# Mutations in a nanobody designed against an archaeal EF1B protein

The target was an archaeal protein containing the guanine nucleotide exchange domain of translation elongation factor EF1B (beta/delta subunit): MPQSGSSIHLPRMPVPRSLKGGIHMGEVIVKYKVMLESDSMNRIDDVCKEIDSMDKEIGAVQFVEKKPLAFGLMFIEVTAIIQDGEEFENPLGKFEDLVKSFEGVTEIETLEMGRL

The starting binder was a nanobody of 122 residues: QVQLVESGGGSVQPGESLRLSCQASGRLSDFDLLAWYRQAPGKQRELVARIFSNGSTDYGDSAWGRFTISRDNTRNTVYLQMTSLNVEDTAVYYCNGVKSRSGGSGRFDIYWGRGTQVTVSS

The site lay mainly on the target's strands, where hydrophobic Ile29, Phe63 and Ile81 sat among charged Glu27, Lys31 and Glu112 (numbering is sequential along each chain, not an antibody scheme). In the binder's third complementarity-determining region (CDR3), Gly106 and Phe108 formed backbone hydrogen bonds with target Met113. Binder CDR2 covered target Gln62 and Phe63, and salt bridges joined binder Asp32 to target Lys31 and binder Arg50 to target Glu27.

All structures and binding outcomes were computed rather than measured. Each mutant was made from, and compared with, the best design so far, called the reference.

Mutant 1. Changing aspartate 32 to glutamate in CDR1 and phenylalanine 108 to aspartate in CDR3 made predicted binding far weaker. Phe108 had rested against target Ile29, Val30, Lys31 and the stretch from Glu112 to Gly114. The mutant could not be placed reliably on the target. A carboxylate probably suited that partly hydrophobic patch poorly, although lengthening the side chain that paired with target Lys31 may also have mattered.

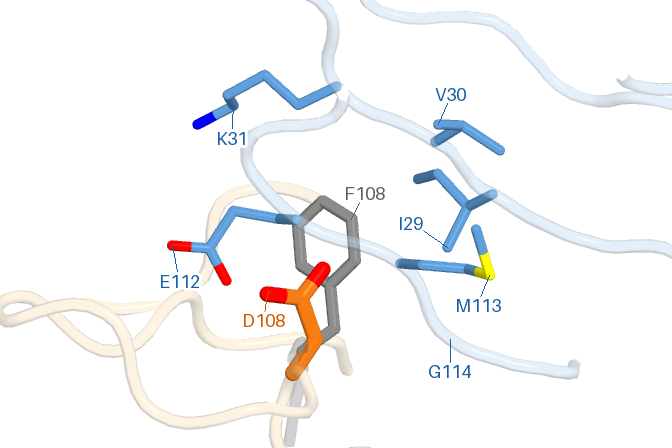
Phenylalanine 108 to aspartate, overlaid on the reference pose near target Ile29, Lys31 and Met113, with the old side chain gray, the new one orange and target residues blue. Only one of the repeated predictions is pictured each time, with dashes for its possible hydrogen bonds; the text counts only contacts that most of the models share.

Mutant 2. Phenylalanine 108 to valine with isoleucine 110 to threonine, both in CDR3, scored far below the reference. No dependable pose emerged. Valine offered less surface than the aromatic ring, and threonine put a polar group where isoleucine had met target Leu116, so both mutations plausibly cost hydrophobic packing.

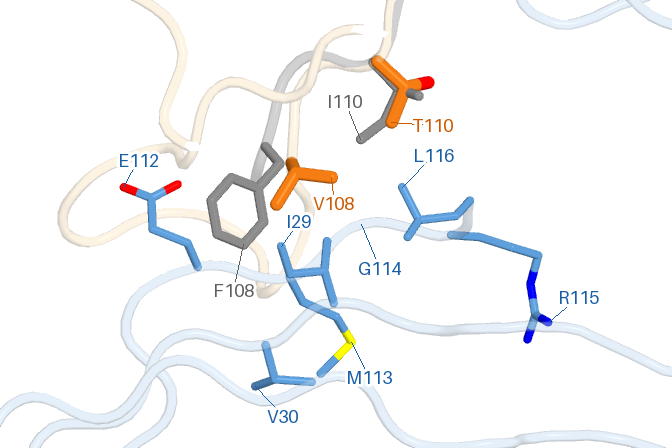
Phenylalanine 108 to valine and isoleucine 110 to threonine, overlaid on the reference pose near target Ile29, Met113 and Leu116.

Mutant 3. Arginine 101 to serine in CDR3 gave a better predicted binder, which became the reference. The arginine had only grazed target Glu112, whereas Ser101 engaged it through a backbone hydrogen bond in a shifted pose. The smaller residue may have helped the loop settle in this background, though such a bond does not require serine.

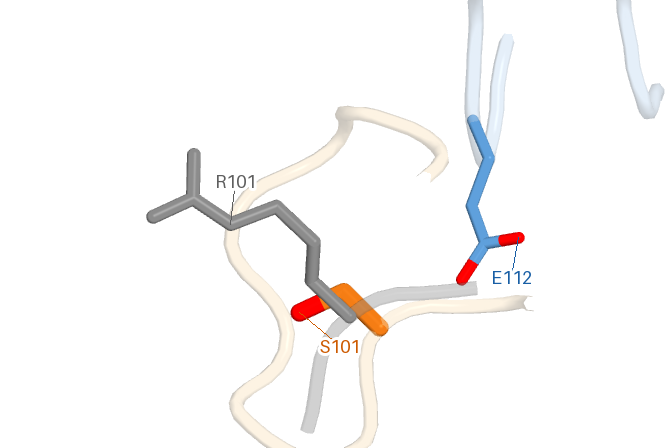
Arginine 101 to serine beside target Glu112.

Mutant 4. The calculation disfavored arginine 107 to lysine combined with isoleucine 110 to valine, both in CDR3. Either residue at 107 merely brushed target Glu112 and Met113. The pose moved, position 110 traded contact with target Gly114 for Leu116, and binder Ser101 lost its backbone bond to target Glu112, which may have contributed to the decline.

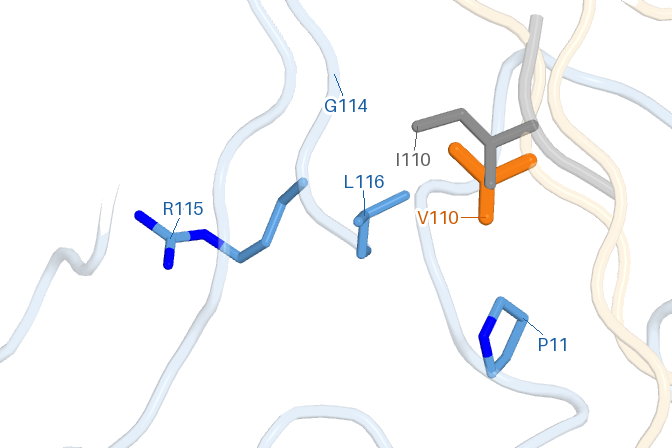
Isoleucine 110 to valine near target Gly114, Arg115 and Leu116.

Mutant 5. Aspartate 32 to leucine with arginine 107 to glutamate was predicted to stabilize the complex, and both were carried forward. Asp32 had paired with target Lys31 but also lay near the like charge of target Glu112. Leu32 instead packed against target Phe63, while position 107 stayed peripheral. In the adjusted pose, binder Ile110 gained target Leu116 and binder Phe108 lost target Gly114. Reduced repulsion and new nonpolar contact may have outweighed the salt bridge, but the mutations were not separated.

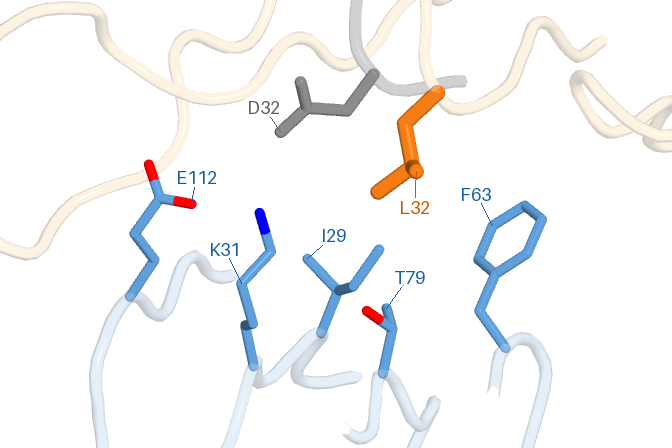
Aspartate 32 to leucine among target Lys31, Phe63 and Glu112.

Mutant 6. Glutamate 107 to glutamine left predicted binding about the same and was not retained. Despite a shift in pose, glutamine made the same glancing contact with target Glu112 and Met113, suggesting that the negative charge here mattered little.

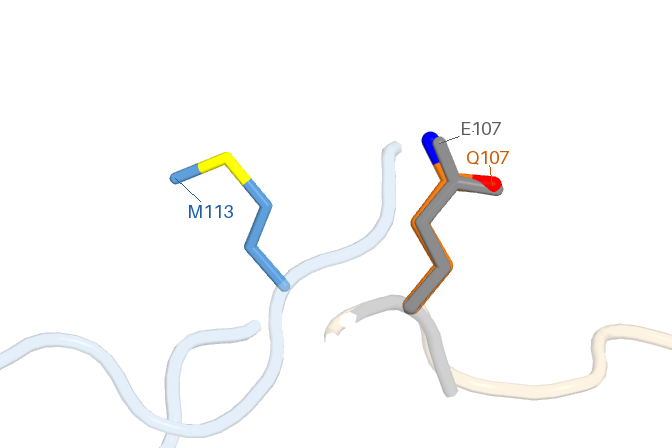
Glutamate 107 to glutamine beside target Met113.

Mutant 7. Glycine 106 to valine with phenylalanine 108 to arginine produced a far poorer predicted binder. Both original CDR3 residues had bonded to the backbone of target Met113, and the mutant had no trustworthy pose. Valine may have restricted a backbone shape available to glycine, and arginine would have brought charge to the patch around target Ile29.

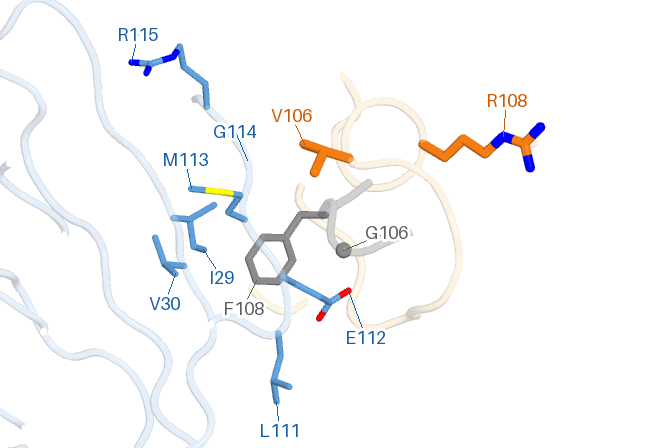
Glycine 106 to valine and phenylalanine 108 to arginine, overlaid on the reference pose near target Ile29, Leu111 and Met113.

Mutant 8. Leucine 28 to isoleucine and leucine 32 to valine, both in CDR1, scored about level with the reference, which was kept. Position 28 had no persistent target contact in either form. Val32 only skimmed target Ile29, Phe63 and Thr79, and the altered pose lacked the hydrogen bond from binder Tyr37 to target Glu27 and the packing of binder Ile110 against target Leu116. The contacts did not explain why these losses cost so little.

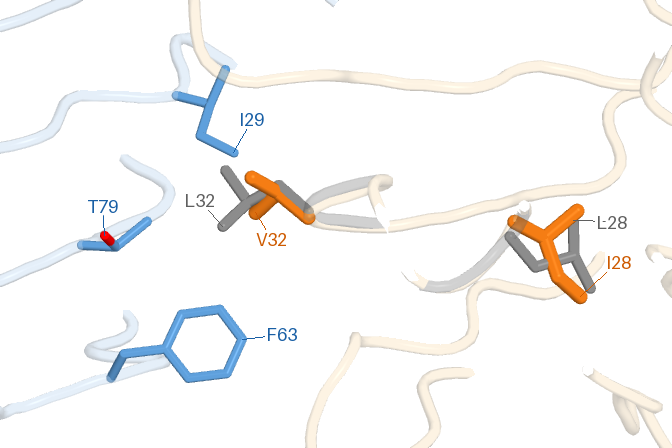
Leucine 28 to isoleucine and leucine 32 to valine, with target Ile29, Phe63 and Thr79 and the old binder overlaid on the new pose.

Mutant 9. Valine 98 to isoleucine in CDR3 was predicted to destabilize the complex. The larger residue kept its contact with target Ile29 and also reached target Leu116. However, binder Ile110 lost that same leucine, and binder Tyr37 lost its bond to target Glu27. The added bulk appeared to displace existing interactions.

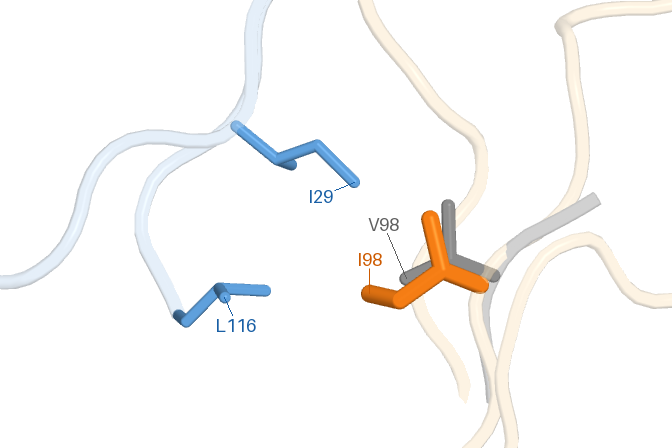
Valine 98 to isoleucine with target Ile29 and Leu116.

Mutant 10. Asparagine 54 to aspartate in CDR2 with serine 101 to arginine made little difference to predicted binding, and neither was adopted. Position 54 still lay against target Phe63. The restored arginine kept the backbone bond to target Glu112, and in the shifted pose binder Gly106 gained one to target Leu111. Serine therefore seemed dispensable at 101 in this setting.

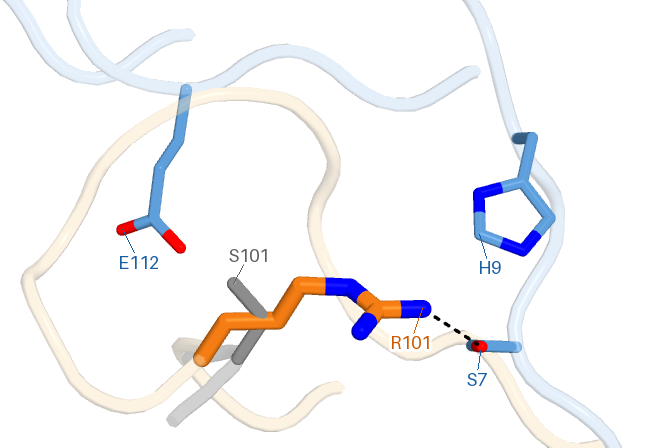
Serine 101 to arginine near target Ser7, His9 and Glu112, with the old binder overlaid on the new pose.

Mutant 11. The calculation favored serine 105 to arginine with aspartate 109 to proline, and this CDR3 mutant became the reference. Neither original residue had held a steady contact. Arg105 formed a salt bridge with target Glu109 and lay against target Leu111, despite the nearby positive charge of target Lys33. Binder Pro109 scarcely reached target Glu112. The pose moved, and binder Gly106 gained a backbone bond to target Leu111. The benefit could have come from the new charge pair, a loop stiffened by proline, or both.

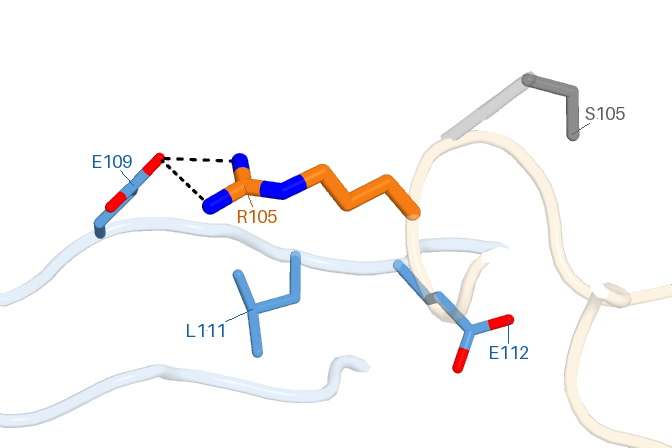
Serine 105 to arginine near target Glu109, Leu111 and Glu112, with the old binder overlaid on the new pose.

Mutant 12. With asparagine 54 to tyrosine in CDR2 and serine 100 to tyrosine in CDR3, predicted binding was far weaker. Tyr54 kept contact with target Phe63 and added a hydrogen bond to the backbone of target Gln62. Ser100, however, had bonded to target Lys31 and Glu112, and Tyr100 found no lasting partner. Binder Phe52 also slipped off target Phe63 as the pose changed. A large ring at a small polar position was the likelier cause, though it was not isolated.

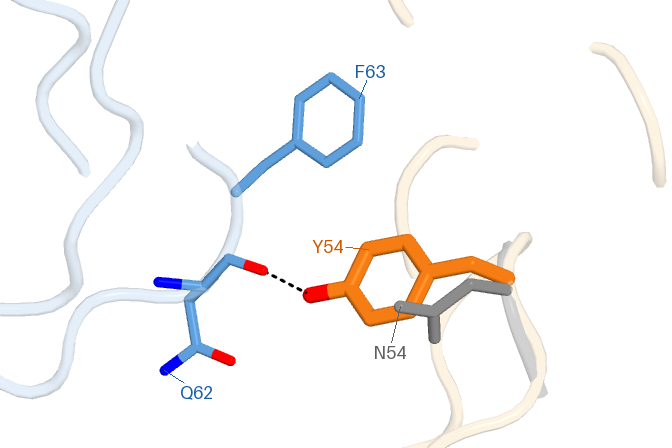
Asparagine 54 to tyrosine beside target Gln62 and Phe63, with the old binder overlaid on the new pose.

Mutant 13. Leucine 33 to isoleucine in CDR1 with phenylalanine 52 to asparagine in CDR2 scored above the reference and replaced it. Leu33 had made only faint contact with target Ile29 and Ile81, whereas Ile33 packed against target Gln62 and Phe63. Asn52 gave up the ring's contact with target Ile81 but still met Gln62 and Phe63, adding hydrogen bonds to the glutamine's backbone and side chain. In the new pose, binder Asp58 formed a salt bridge with target Lys56, and binder Leu32 and Tyr37 packed against target Phe63 and Glu27, respectively. Binder Ser100 lost its bond to target Lys31, and binder Arg105 left target Leu111. A better polar match around target Gln62 plausibly helped, but the gain belonged to the pair.

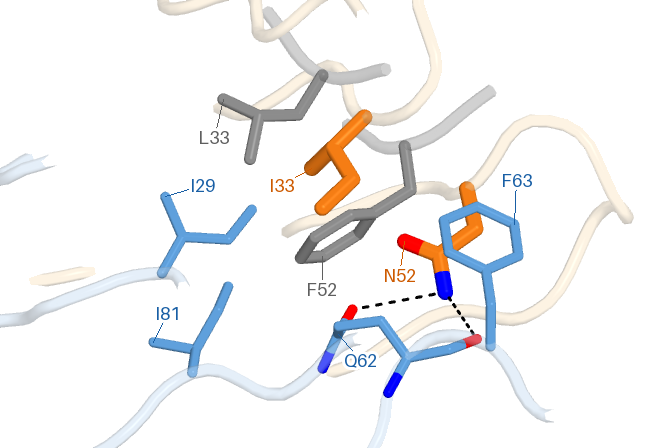
Leucine 33 to isoleucine and phenylalanine 52 to asparagine with target Ile29, Gln62, Phe63 and Ile81.

Mutant 14. Serine 100 to tryptophan was strongly disfavored by the calculation. The hydrogen bond to target Glu112 gave way to packing against target Phe63, which binder Ile33 no longer held. Binder Asn52 lost its side-chain bond and packing with target Gln62. New contacts from binder Ile33 to target Ile81 and binder Arg105 to target Leu111 did not compensate. Together with mutant 12, this suggested that aromatic bulk at 100 disturbed its surroundings.

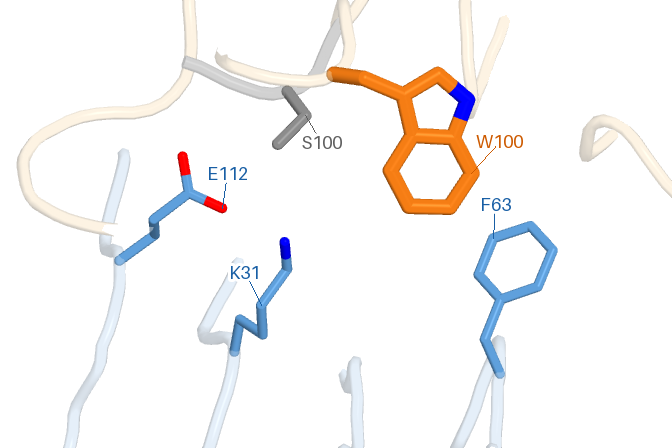
Serine 100 to tryptophan among target Lys31, Phe63 and Glu112.

Mutant 15. Arginine 50 to tyrosine in CDR2 gave a far poorer predicted binder. Arginine had paired with target Glu27 and lain against target Ile81, while tyrosine bonded to and packed against target Gln62. As the pose shifted, binder Ile33, Tyr37 and Asn52 lost packing, although binder Ser100 regained target Lys31 and binder Arg105 regained target Leu111. The salt bridge probably anchored this side of the interface.

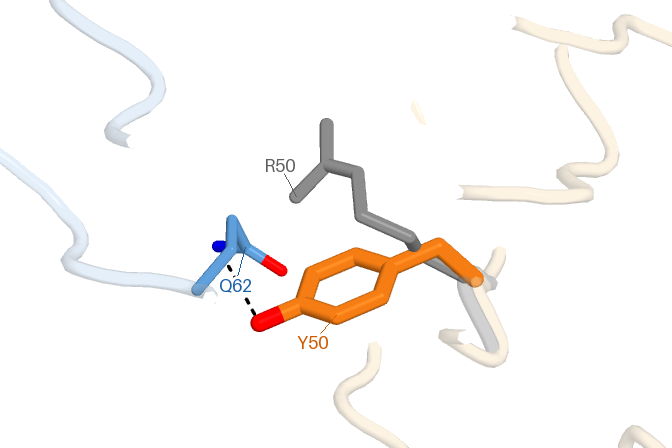
Arginine 50 to tyrosine beside target Gln62, with the old binder overlaid on the new pose.

Mutant 16. Isoleucine 33 to arginine with serine 100 to glycine scored far below the reference. The complex could not be modelled with confidence. Arginine would have put a long, charged chain where isoleucine fitted against target Gln62 and Phe63, and glycine removed the hydroxyl that bonded to target Glu112. Either could have been responsible.

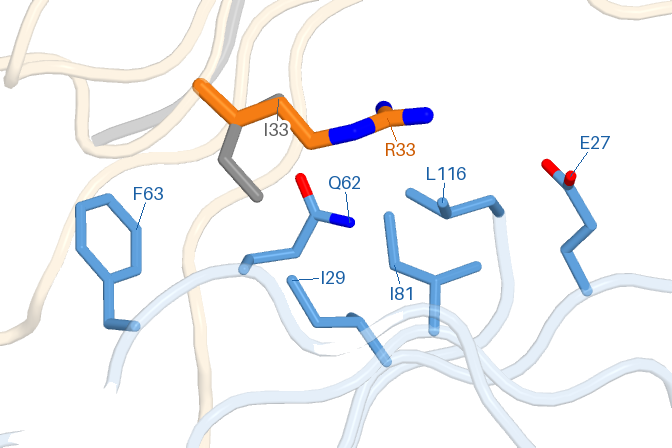
Isoleucine 33 to arginine, overlaid on the reference pose near target Ile29, Gln62, Phe63 and Ile81.

Mutant 17. Phenylalanine 108 to isoleucine was predicted to destabilize the complex greatly. Isoleucine preserved the backbone bond to target Met113 and the packing against target Ile29, Glu112 and Met113, but no longer reached target Val30 or Lys31. Elsewhere, binder Asn52 lost packing with target Gln62, and binder Arg105 gained it with target Leu111. This single mutation suggested that hydrophobicity was insufficient without the ring's reach and flat shape.

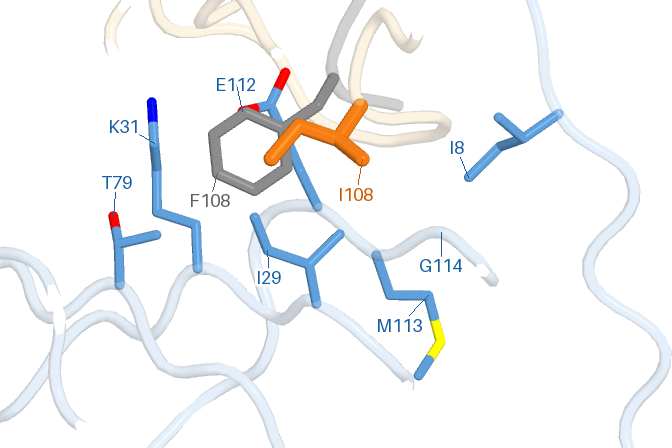
Phenylalanine 108 to isoleucine among target Ile29, Lys31, Glu112 and Met113.

Mutant 18. Serine 53 to tryptophan in CDR2 with phenylalanine 108 to asparagine made predicted binding far weaker. Ser53 had been in marginal contact with target Phe63, and the mutant yielded no reliable pose. The result matched the other replacements of Phe108, although the tryptophan's bulk could also have contributed.

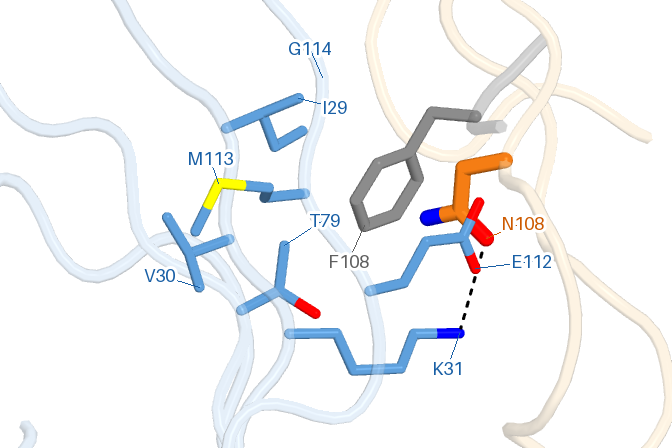
Phenylalanine 108 to asparagine, overlaid on the reference pose near target Ile29, Val30, Lys31 and Met113.

The best design was mutant 13, which scored far above the start and had a confidently modelled interface. It carried Leu32, Ile33, Asn52, Ser101, Arg105, Glu107 and Pro109, accumulated from mutants 3, 5, 11 and 13.

Its sequence was: QVQLVESGGGSVQPGESLRLSCQASGRLSDFLILAWYRQAPGKQRELVARINSNGSTDYGDSAWGRFTISRDNTRNTVYLQMTSLNVEDTAVYYCNGVKSSSGGRGEFPIYWGRGTQVTVSS

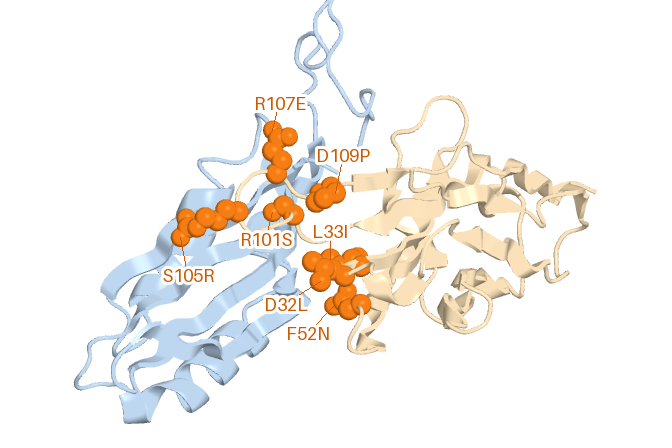
The whole final complex, with the target pale blue, the binder pale orange and side chains that differ from the start as orange spheres.

Overall, the predictions favored a CDR3 that paired its backbone with target Leu111 and Met113 through Gly106 and Phe108, and laid the phenylalanine ring across target Ile29 to Lys31. Around this core they favored a small hydrogen-bonding residue at binder position 100 facing target Glu112, and arginine at 50 opposite target Glu27. As parts of paired mutations, they also favored aliphatic residues at binder positions 32 and 33 against target Phe63, asparagine at 52 for target Gln62, and arginine at 105 near target Glu109. Binder position 107 accepted glutamate or glutamine alike.

The predictions disfavored every mutant lacking binder Phe108, as well as those with aromatic bulk at 100, tyrosine at 50, a larger branched residue at 98 or a smaller residue at 110. Above all, they argued against gaining a new contact at the expense of the core ring, the salt bridge to target Glu27 or the neighboring hydrogen bonds.